# Mutations in a minibinder against a bacterial histidine kinase

The target was a bacterial histidine kinase, or possibly a single domain of one. Its binding site was largely helical and combined nonpolar side chains with polar and charged ones.

Target sequence: MATAAEKKTITKKLLQELRNRCRDHYNVVADGTMPEAVDVRETNQKLEELVLLLDGKAKWDDAKTSD

Starting binder sequence (78 residues): SLSVPQLFVLSSRLVARAARMALSPAQLRRVRRRQRRAAARIGNPVALMYKQNRIGLKIALNADEDDGADEADDADDD

Backbone model:
């Protein structure tokens, strides 16, 4: 079971990674190209994962480790 | 390539969820203000989408780490 502290840590880690990915995507597009499709897919998957966790539709245990 | 509107819609839900968890009305107003300012400067709709998503995420992260009533009116979206 994920504790409140673990949920906060997971949320912050996902937000940090999403912010970094959005910065990278912005830079690529601003430079006149498009990000790699696999990179955009990963960003979208992480964003959806966070929304589902906050919405209570995904399990925090899966977010703690993917192994 | 992924659909730009789908990514934008998902980001808006994330910002709303973060607001329910951590953001004050003042912080939410700051997010909207910075997103509006970016819309006035950025003509590429894909670039604008990623910039607006980053703005919301950055403020949500700062709200989570903010332990005081200290509010900085900071325009560091570059």
């Amino acid at each position: 079971m994920a504790t409140a502290a673990e949920k906060k840590t997971i949320t912050k880690k996902l937000l940090q990674e999403l912010r970094n990915r959005c910065r990278d995507h912005y830079n690529v597009v601003a430079d006149g190209t498009m990000p790699e499709a696999v990179d955009v897919r990963e960003t979208n998957q992480k964003l959806e994962e966070l929304v589902l966790l906050l919405d209570g539709k995904a399990k925090w245990d899966d977010a703690k480790t993917s192994d | 390539s992924l659909s730009v509107p789908q990514l934008f819609v998902l980001s808006s839900r994330l910002v709303a969820r973060a607001a329910r968890m951590a953001l004050s009305p003042a912080q939410l107003r700051r997010v909207r203000r910075r997103q509006r300012r970016a819309a006035a400067r950025i003509g590429n709709p894909v670039a604008l989408m990623y910039k607006q998503n980053r703005i919301g995420l950055k403020i949500a992260l700062n709200a989570d780490e903010d332990d005081g009533a200290d509010e900085a009116d900071d325009a560091d979206d570059d």

All structures were computer models, and the binding outcomes were predicted from them rather than measured.

In the starting complex, binder helix 1 ran along the target from Val40 to Asp55, while binder helix 3 contacted target residues between Lys8 and Met34. Each step introduced one or more mutations into the baseline, meaning the best binder up to that point, and was compared with it.

## 1. p.Ala47Tyr

The p.Ala47Tyr mutation was predicted to weaken binding. Binder Ala47, in helix 3, had rested against target Tyr26 and Val29, and the variant could not be placed reliably. A space suited to a methyl group probably had too little room for an aromatic ring.

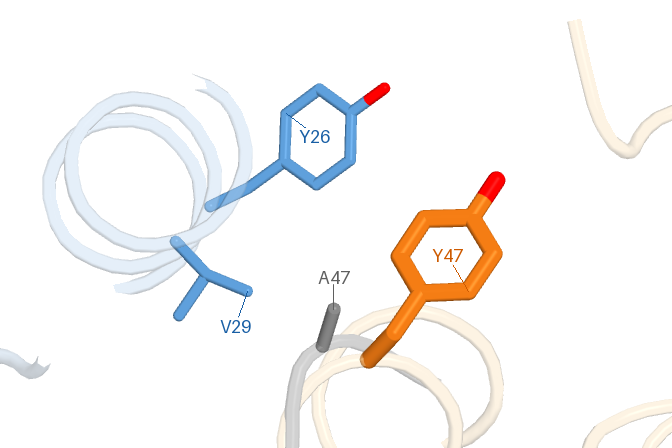
The p.Ala47Tyr mutation, with the old side chain in gray, the new one in orange, and target Tyr26 and Val29 in blue. Each close-up shows one of several predicted models, with close polar atoms joined by dashes; the text follows the consensus of the predictions, so the two can differ.

## 2. p.Leu57Met

With p.Leu57Met, predicted binding was essentially unchanged, and the baseline was kept. Leucine at this helix 3 position had contacted target Leu18 and Arg19; methionine also reached Leu15 and Cys22. A flexible nonpolar side chain of similar size appeared to do the same job, despite its wider reach.

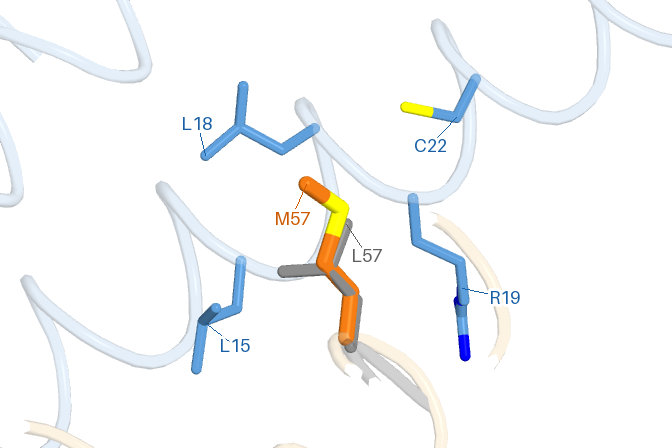
The p.Leu57Met mutation beside target Leu15, Leu18, Arg19 and Cys22.

## 3. p.Leu57Asp

At the same position, p.Leu57Asp was predicted to destabilize the complex severely. Whereas leucine had lain against target Leu18 and Arg19, aspartate yielded no dependable binding arrangement. The cost of burying a short, charged side chain probably outweighed any attraction to the arginine.

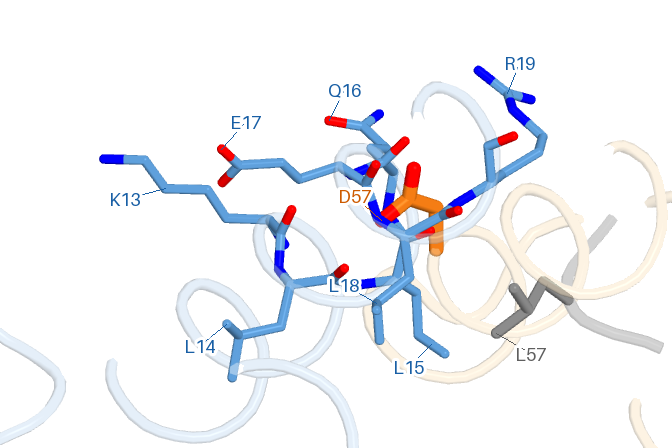
The p.Leu57Asp variant laid onto the baseline pose, with target residues Lys13 through Arg19.

## 4. p.Arg17Lys

The p.Arg17Lys mutation was predicted to strengthen binding and entered the baseline. Binder Arg17, in helix 1, had formed a salt bridge with target Asp55. Lysine instead leaned on target Val51, and binder Leu14 gained contact with target Asn44. The slimmer side chain may have let the helix settle more favorably in this particular design.

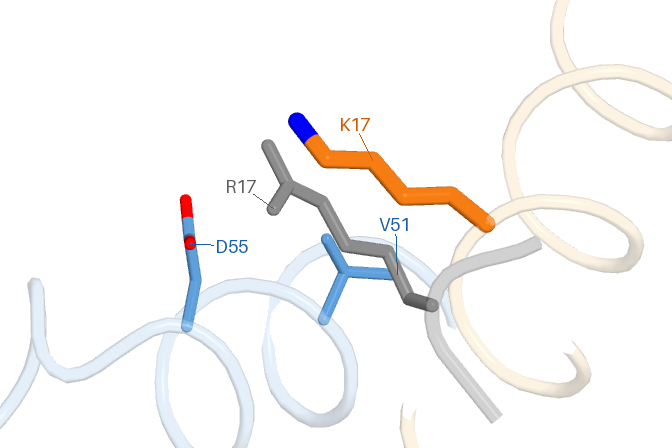
The p.Arg17Lys mutation with target Val51 and Asp55, the old binder laid onto the new pose.

## 5. p.Val4Asn + p.Leu61Ser

Together, p.Val4Asn + p.Leu61Ser left the modelled interaction about as strong as before, and neither was retained. Binder Val4 had only grazed target Ala37, and asparagine found no consistent partner. Binder Leu61 had contacted target Lys12, Leu15, Gln16 and Arg19. Serine stayed against Leu15 and Gln16 and hydrogen-bonded to Arg19, which may have offset the lost packing.

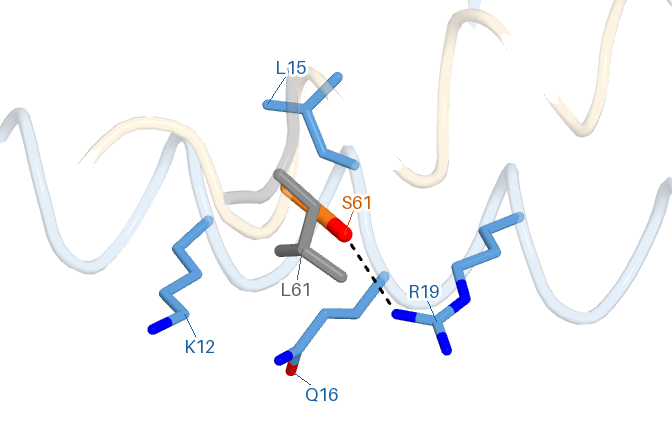
The p.Leu61Ser mutation among target Lys12, Leu15, Gln16 and Arg19.

## 6. p.Met21His + p.Tyr50Ile

The pair p.Met21His + p.Tyr50Ile was predicted to boost binding greatly, and both mutations were carried forward. Histidine, like methionine, lay against target Leu54 and Asp55. Isoleucine preserved the tyrosine's contacts with target Cys22, His25, Tyr26 and Val29 but gave up Pro35. Elsewhere, binder Val4 now engaged target Ala37, and binder Phe8 met target His25. The more compact isoleucine may have allowed helix 1 to approach, although this step could not separate the two mutations' contributions.

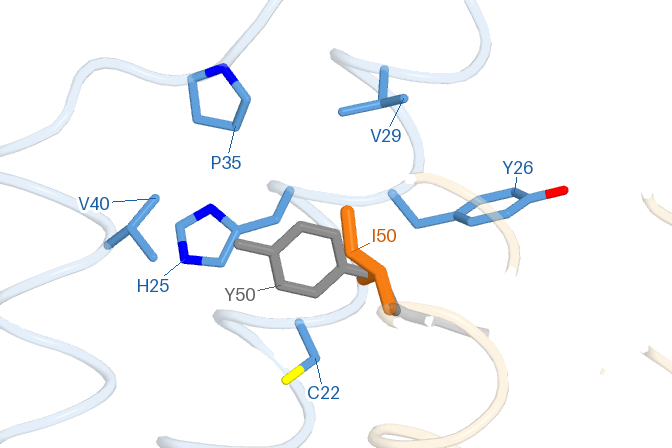
The p.Tyr50Ile mutation with target Cys22, His25, Tyr26, Val29, Pro35 and Val40.

## 7. p.Lys17Arg

The reversion p.Lys17Arg was expected to leave affinity about the same, so lysine stayed. Arginine maintained contact with target Val51 and added a salt bridge to Asp55, while binder Glu65 lost its bridge to target Lys12. The advantage of lysine in step 4 therefore seemed to depend on the surrounding sequence.

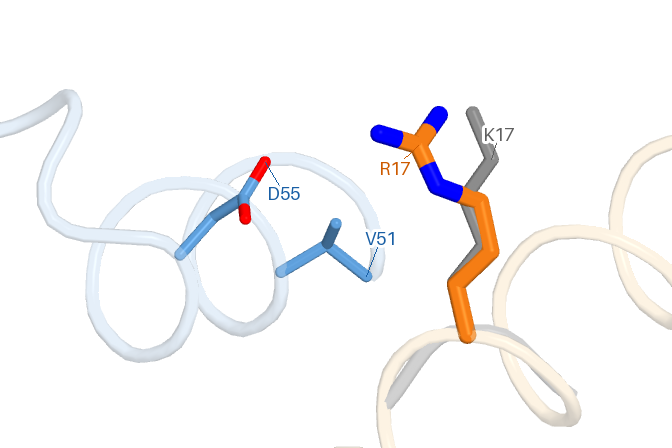
The p.Lys17Arg mutation next to target Val51 and Asp55.

## 8. p.Glu65Met

The p.Glu65Met mutation made little difference to predicted binding and was not adopted. A salt bridge from binder helix 3 to target Lys12 gave way to packing against the same lysine. That charge pair probably contributed little, as is common where water competes for both partners.

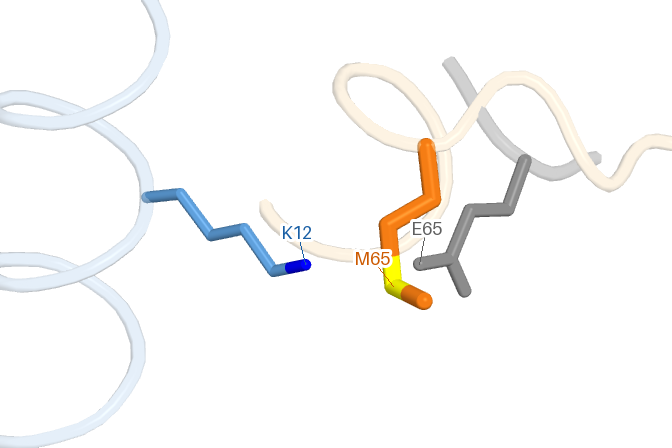
The p.Glu65Met mutation beside target Lys12.

## 9. p.Leu7Trp

With p.Leu7Trp, the modelled interaction got weaker. Tryptophan kept the leucine's contacts with target Val40 and Arg41 and the backbone hydrogen bond to Asn44, but no longer touched Ala37. Farther along helix 1, binder Ala18 parted from target Leu50, suggesting that the bulky indole had disturbed the seating of the helix.

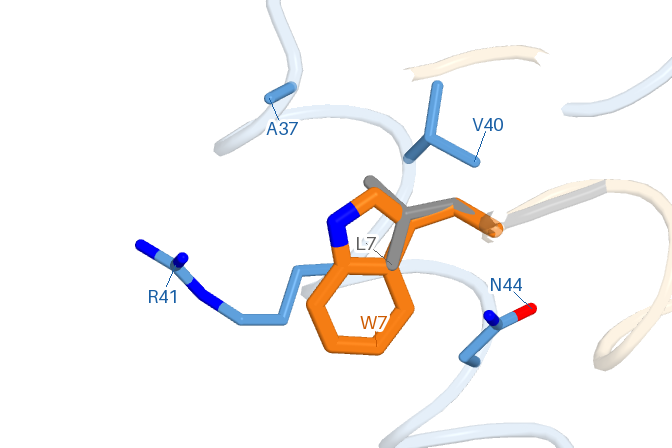
The p.Leu7Trp mutation with target Ala37, Val40, Arg41 and Asn44.

## 10. p.Lys58Thr

Predicted affinity held steady after p.Lys58Thr, and the baseline did not change. Binder Lys58 had no persistent contact with the target, and threonine only brushed target Arg19. The position appeared too peripheral for this exchange to matter.

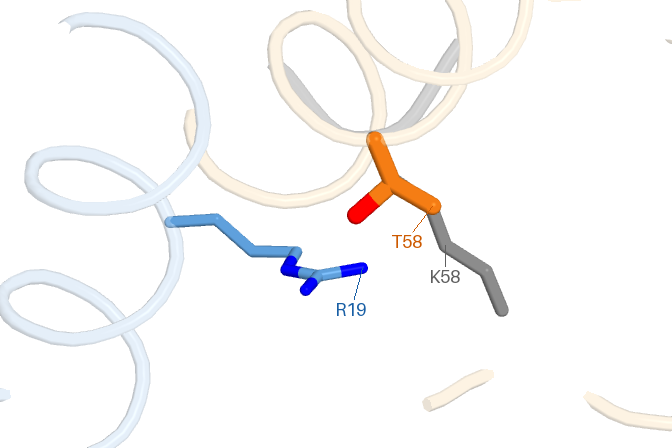
The p.Lys58Thr mutation near target Arg19.

## 11. p.Val4Tyr + p.Ser11Leu

The combination p.Val4Tyr + p.Ser11Leu was predicted to diminish binding sharply. In the baseline, binder Val4 fitted against target Met34 and Ala37, and binder Ser11 hydrogen-bonded to target Asn44. The variant had no trustworthy pose. Tyrosine may have crowded its site, and the leucine side chain could not supply the hydrogen bond, but neither mutation was tested alone.

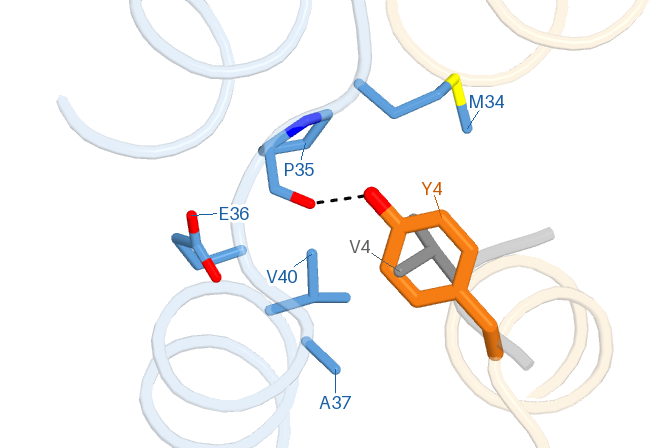
The p.Val4Tyr mutation with target Met34, Pro35, Glu36, Ala37 and Val40.

## 12. p.Leu10Ala

The p.Leu10Ala mutation was predicted neither to stabilize nor to destabilize the complex appreciably, and was set aside. Binder Leu10 had rested on target Asn44, which alanine scarcely reached. Packing from this helix 1 position thus seemed dispensable.

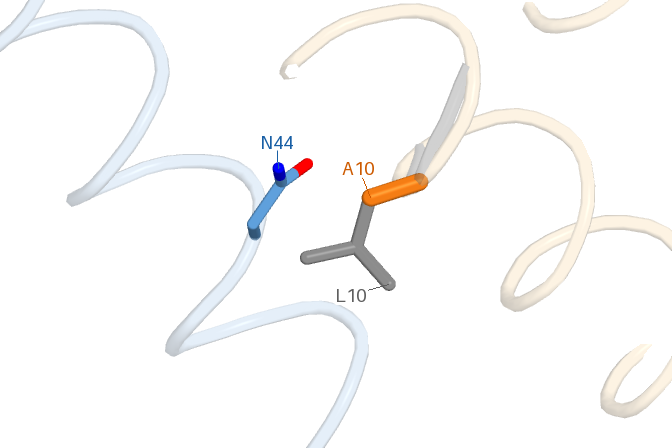
The p.Leu10Ala mutation beside target Asn44.

## 13. p.Leu7Tyr + p.Arg54Trp

Introducing p.Leu7Tyr + p.Arg54Trp left expected affinity much the same, and neither was kept. Tyrosine preserved the leucine's contacts, including the one with target Ala37 that tryptophan had lost in step 9. Binder Arg54 had lain against target Arg19, Cys22 and Arg23, bringing like charges close together. Trp54 retained that packing without the charge and added target Tyr26, but binder Leu61 lost touch with target Lys12 and Arg19. Gains and losses may have cancelled.

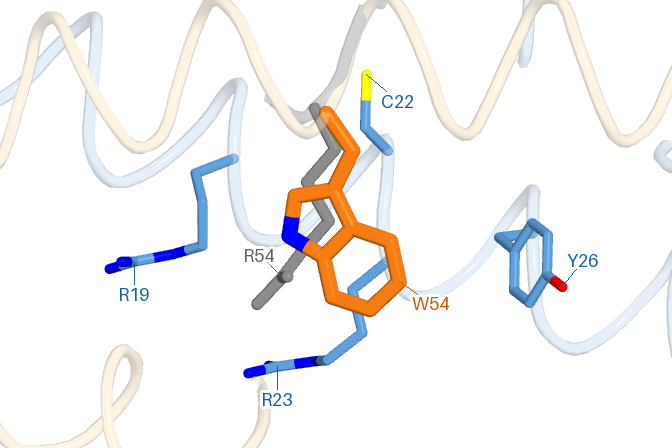
The p.Arg54Trp mutation among target Arg19, Cys22, Arg23 and Tyr26.

## 14. p.Leu57Pro

The p.Leu57Pro mutation was expected to reduce affinity drastically. Binder Leu57 had contacted target Leu18, whereas the proline variant could not be positioned with confidence. Proline lacks the backbone amide hydrogen needed within a helix, so it probably distorted helix 3 as well as removing nonpolar packing.

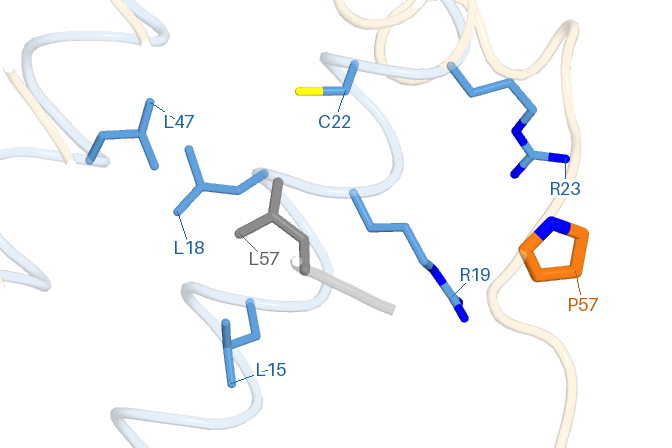
The p.Leu57Pro variant laid onto the baseline pose, with target Leu15, Leu18, Arg19, Cys22, Arg23 and Leu47.

## 15. p.Phe8Ser

In helix 1, p.Phe8Ser was predicted to weaken binding. The phenylalanine ring had spanned target His25, Pro35 and Val40, while serine made no lasting contact. Binder Val4 picked up target Pro35 and Val40, but binder Leu7, Ala18 and Val46 lost contact with target Arg41, Leu50 and Val29, respectively. A small polar residue apparently could not fill the space left by the ring.

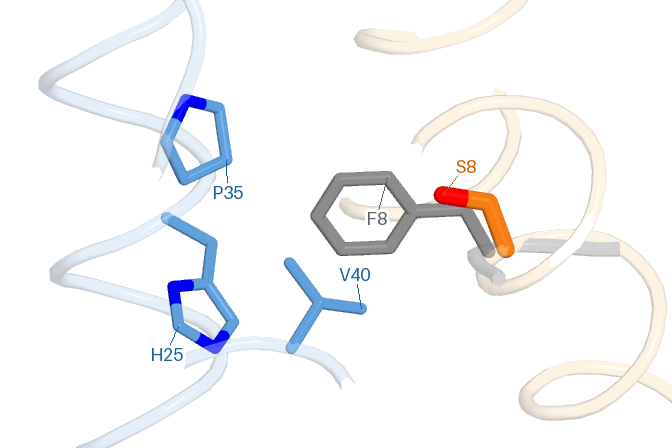
The p.Phe8Ser mutation with target His25, Pro35 and Val40.

## 16. p.Leu10His

The modelled interaction was of similar strength with p.Leu10His, so leucine remained. Both side chains lay against target Asn44, although the variant lacked the salt bridge between binder Glu65 and target Lys12. Taken with step 12, this suggested that binder position 10 tolerated changes in both size and polarity.

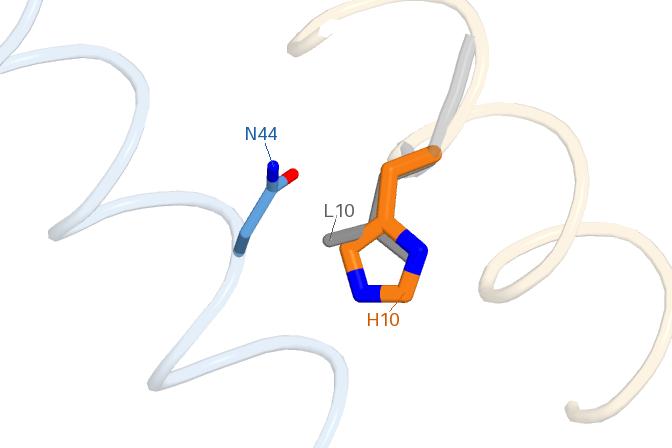
The p.Leu10His mutation next to target Asn44.

## 17. p.Ala22Leu

The p.Ala22Leu mutation was expected to enhance affinity and joined the baseline. Binder Ala22 had hardly reached target Leu54, whereas leucine made contact with target Thr11, Leu15 and Leu54. The longer side chain probably covered a largely nonpolar patch that alanine had left open. Binder Lys17 also gained a salt bridge to target Asp55, while binder Glu65 lost its bridge to target Lys12.

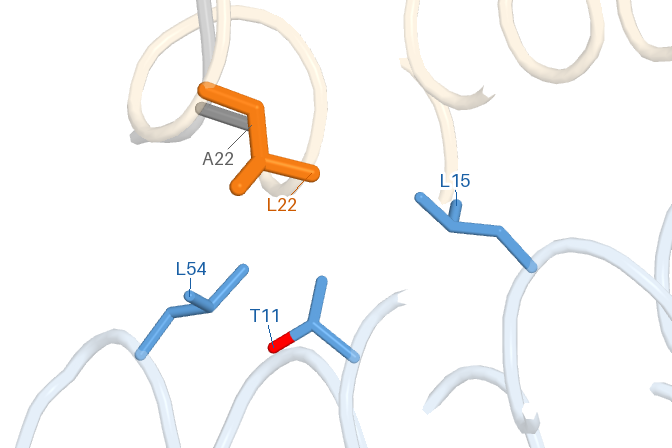
The p.Ala22Leu mutation among target Thr11, Leu15 and Leu54.

## 18. p.Ile50Tyr

The reversion p.Ile50Tyr was predicted to destabilize the complex. Tyrosine kept the isoleucine's contacts with target Cys22, His25 and Tyr26 but lost Val29. Although binder Leu14 gained target Glu48, binder Val4 separated from target Met34 and Ala37, and binder Leu7 from Ala37. This supported a contribution from isoleucine in step 6, perhaps through a better fit of helix 1, while leaving that of binder His21 unresolved.

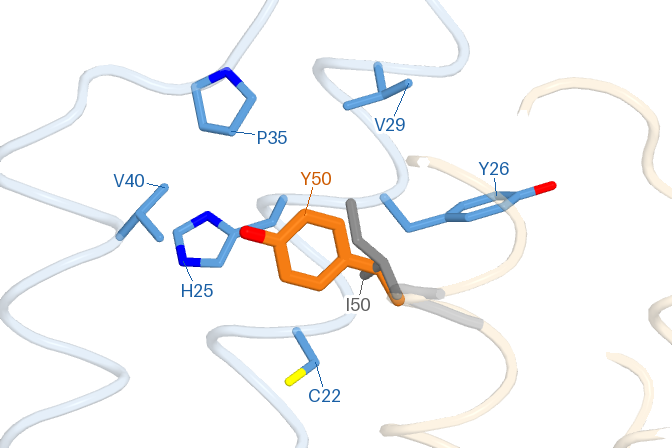
The p.Ile50Tyr mutation with target Cys22, His25, Tyr26, Val29, Pro35 and Val40.

## 19. p.Leu57Asn + p.Asp64Pro

With p.Leu57Asn + p.Asp64Pro, the modelled interaction got far weaker. Binder Leu57 had contacted target Leu18 and Arg19, and binder Asp64 had formed a salt bridge with target Lys8. No reliable arrangement emerged for the variant. A polar amide at a nonpolar contact, the missing salt bridge or a proline in helix 3 could each have contributed.

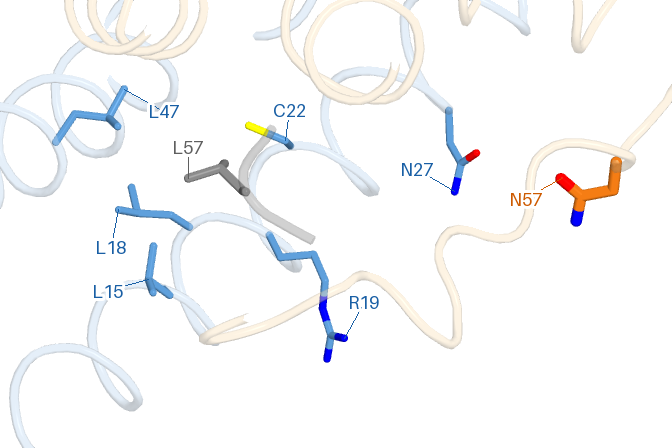
The p.Leu57Asn mutation, with the variant laid onto the baseline pose beside target Leu15, Leu18, Arg19, Cys22, Asn27 and Leu47.

## The final design and the target's preferences

The best design was the baseline established in step 17, carrying p.Arg17Lys + p.Met21His + p.Ala22Leu + p.Tyr50Ile. It was predicted to bind far more strongly than the starting binder, and its interface was modelled with confidence.

Final binder sequence: SLSVPQLFVLSSRLVAKAARHLLSPAQLRRVRRRQRRAAARIGNPVALMIKQNRIGLKIALNADEDDGADEADDADDD

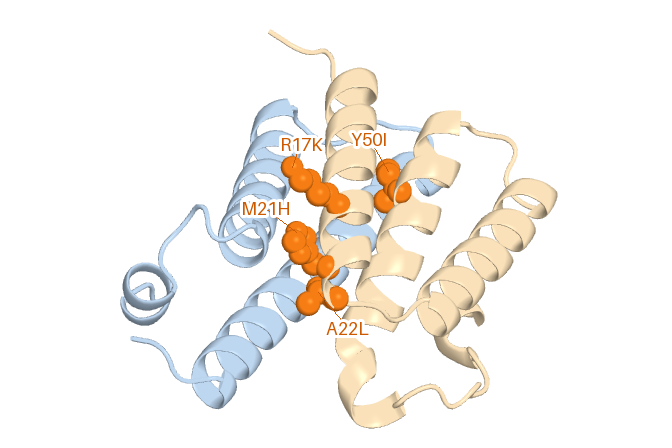
The whole final complex, with the target in pale blue, the binder in pale orange, and side chains that differ from the start as orange spheres.

The predictions favored nonpolar side chains of suitable size along both contacting helices. In binder helix 3, position 57 suited leucine or methionine against target Leu18 and Arg19. Position 50 fared better with isoleucine than tyrosine against target Cys22, His25, Tyr26 and Val29, and position 47 with a small alanine beside target Tyr26.

In binder helix 1, the models favored phenylalanine at position 8, across target His25, Pro35 and Val40, and leucine at position 22, against target Thr11, Leu15 and Leu54. Binder position 7 suited leucine, with tyrosine tolerated in a paired mutation. Binder Lys17 and His21 offered polar partners to target Asp55, although arginine later matched lysine and histidine was never tested alone. Binder positions 10, 58 and 65 accepted the replacements tried, as did 54 and 61 within pairs, so added contacts or salt bridges did not by themselves improve predicted binding.

The predictions argued against aspartate or proline at binder position 57, tyrosine at 47, tryptophan at 7 and serine at 8. They also disfavored enlarging positions 4 and 11 together, and combining asparagine at 57 with proline at 64. Overall, they favored intact helices whose side chains covered the target's nonpolar patches without crowding them.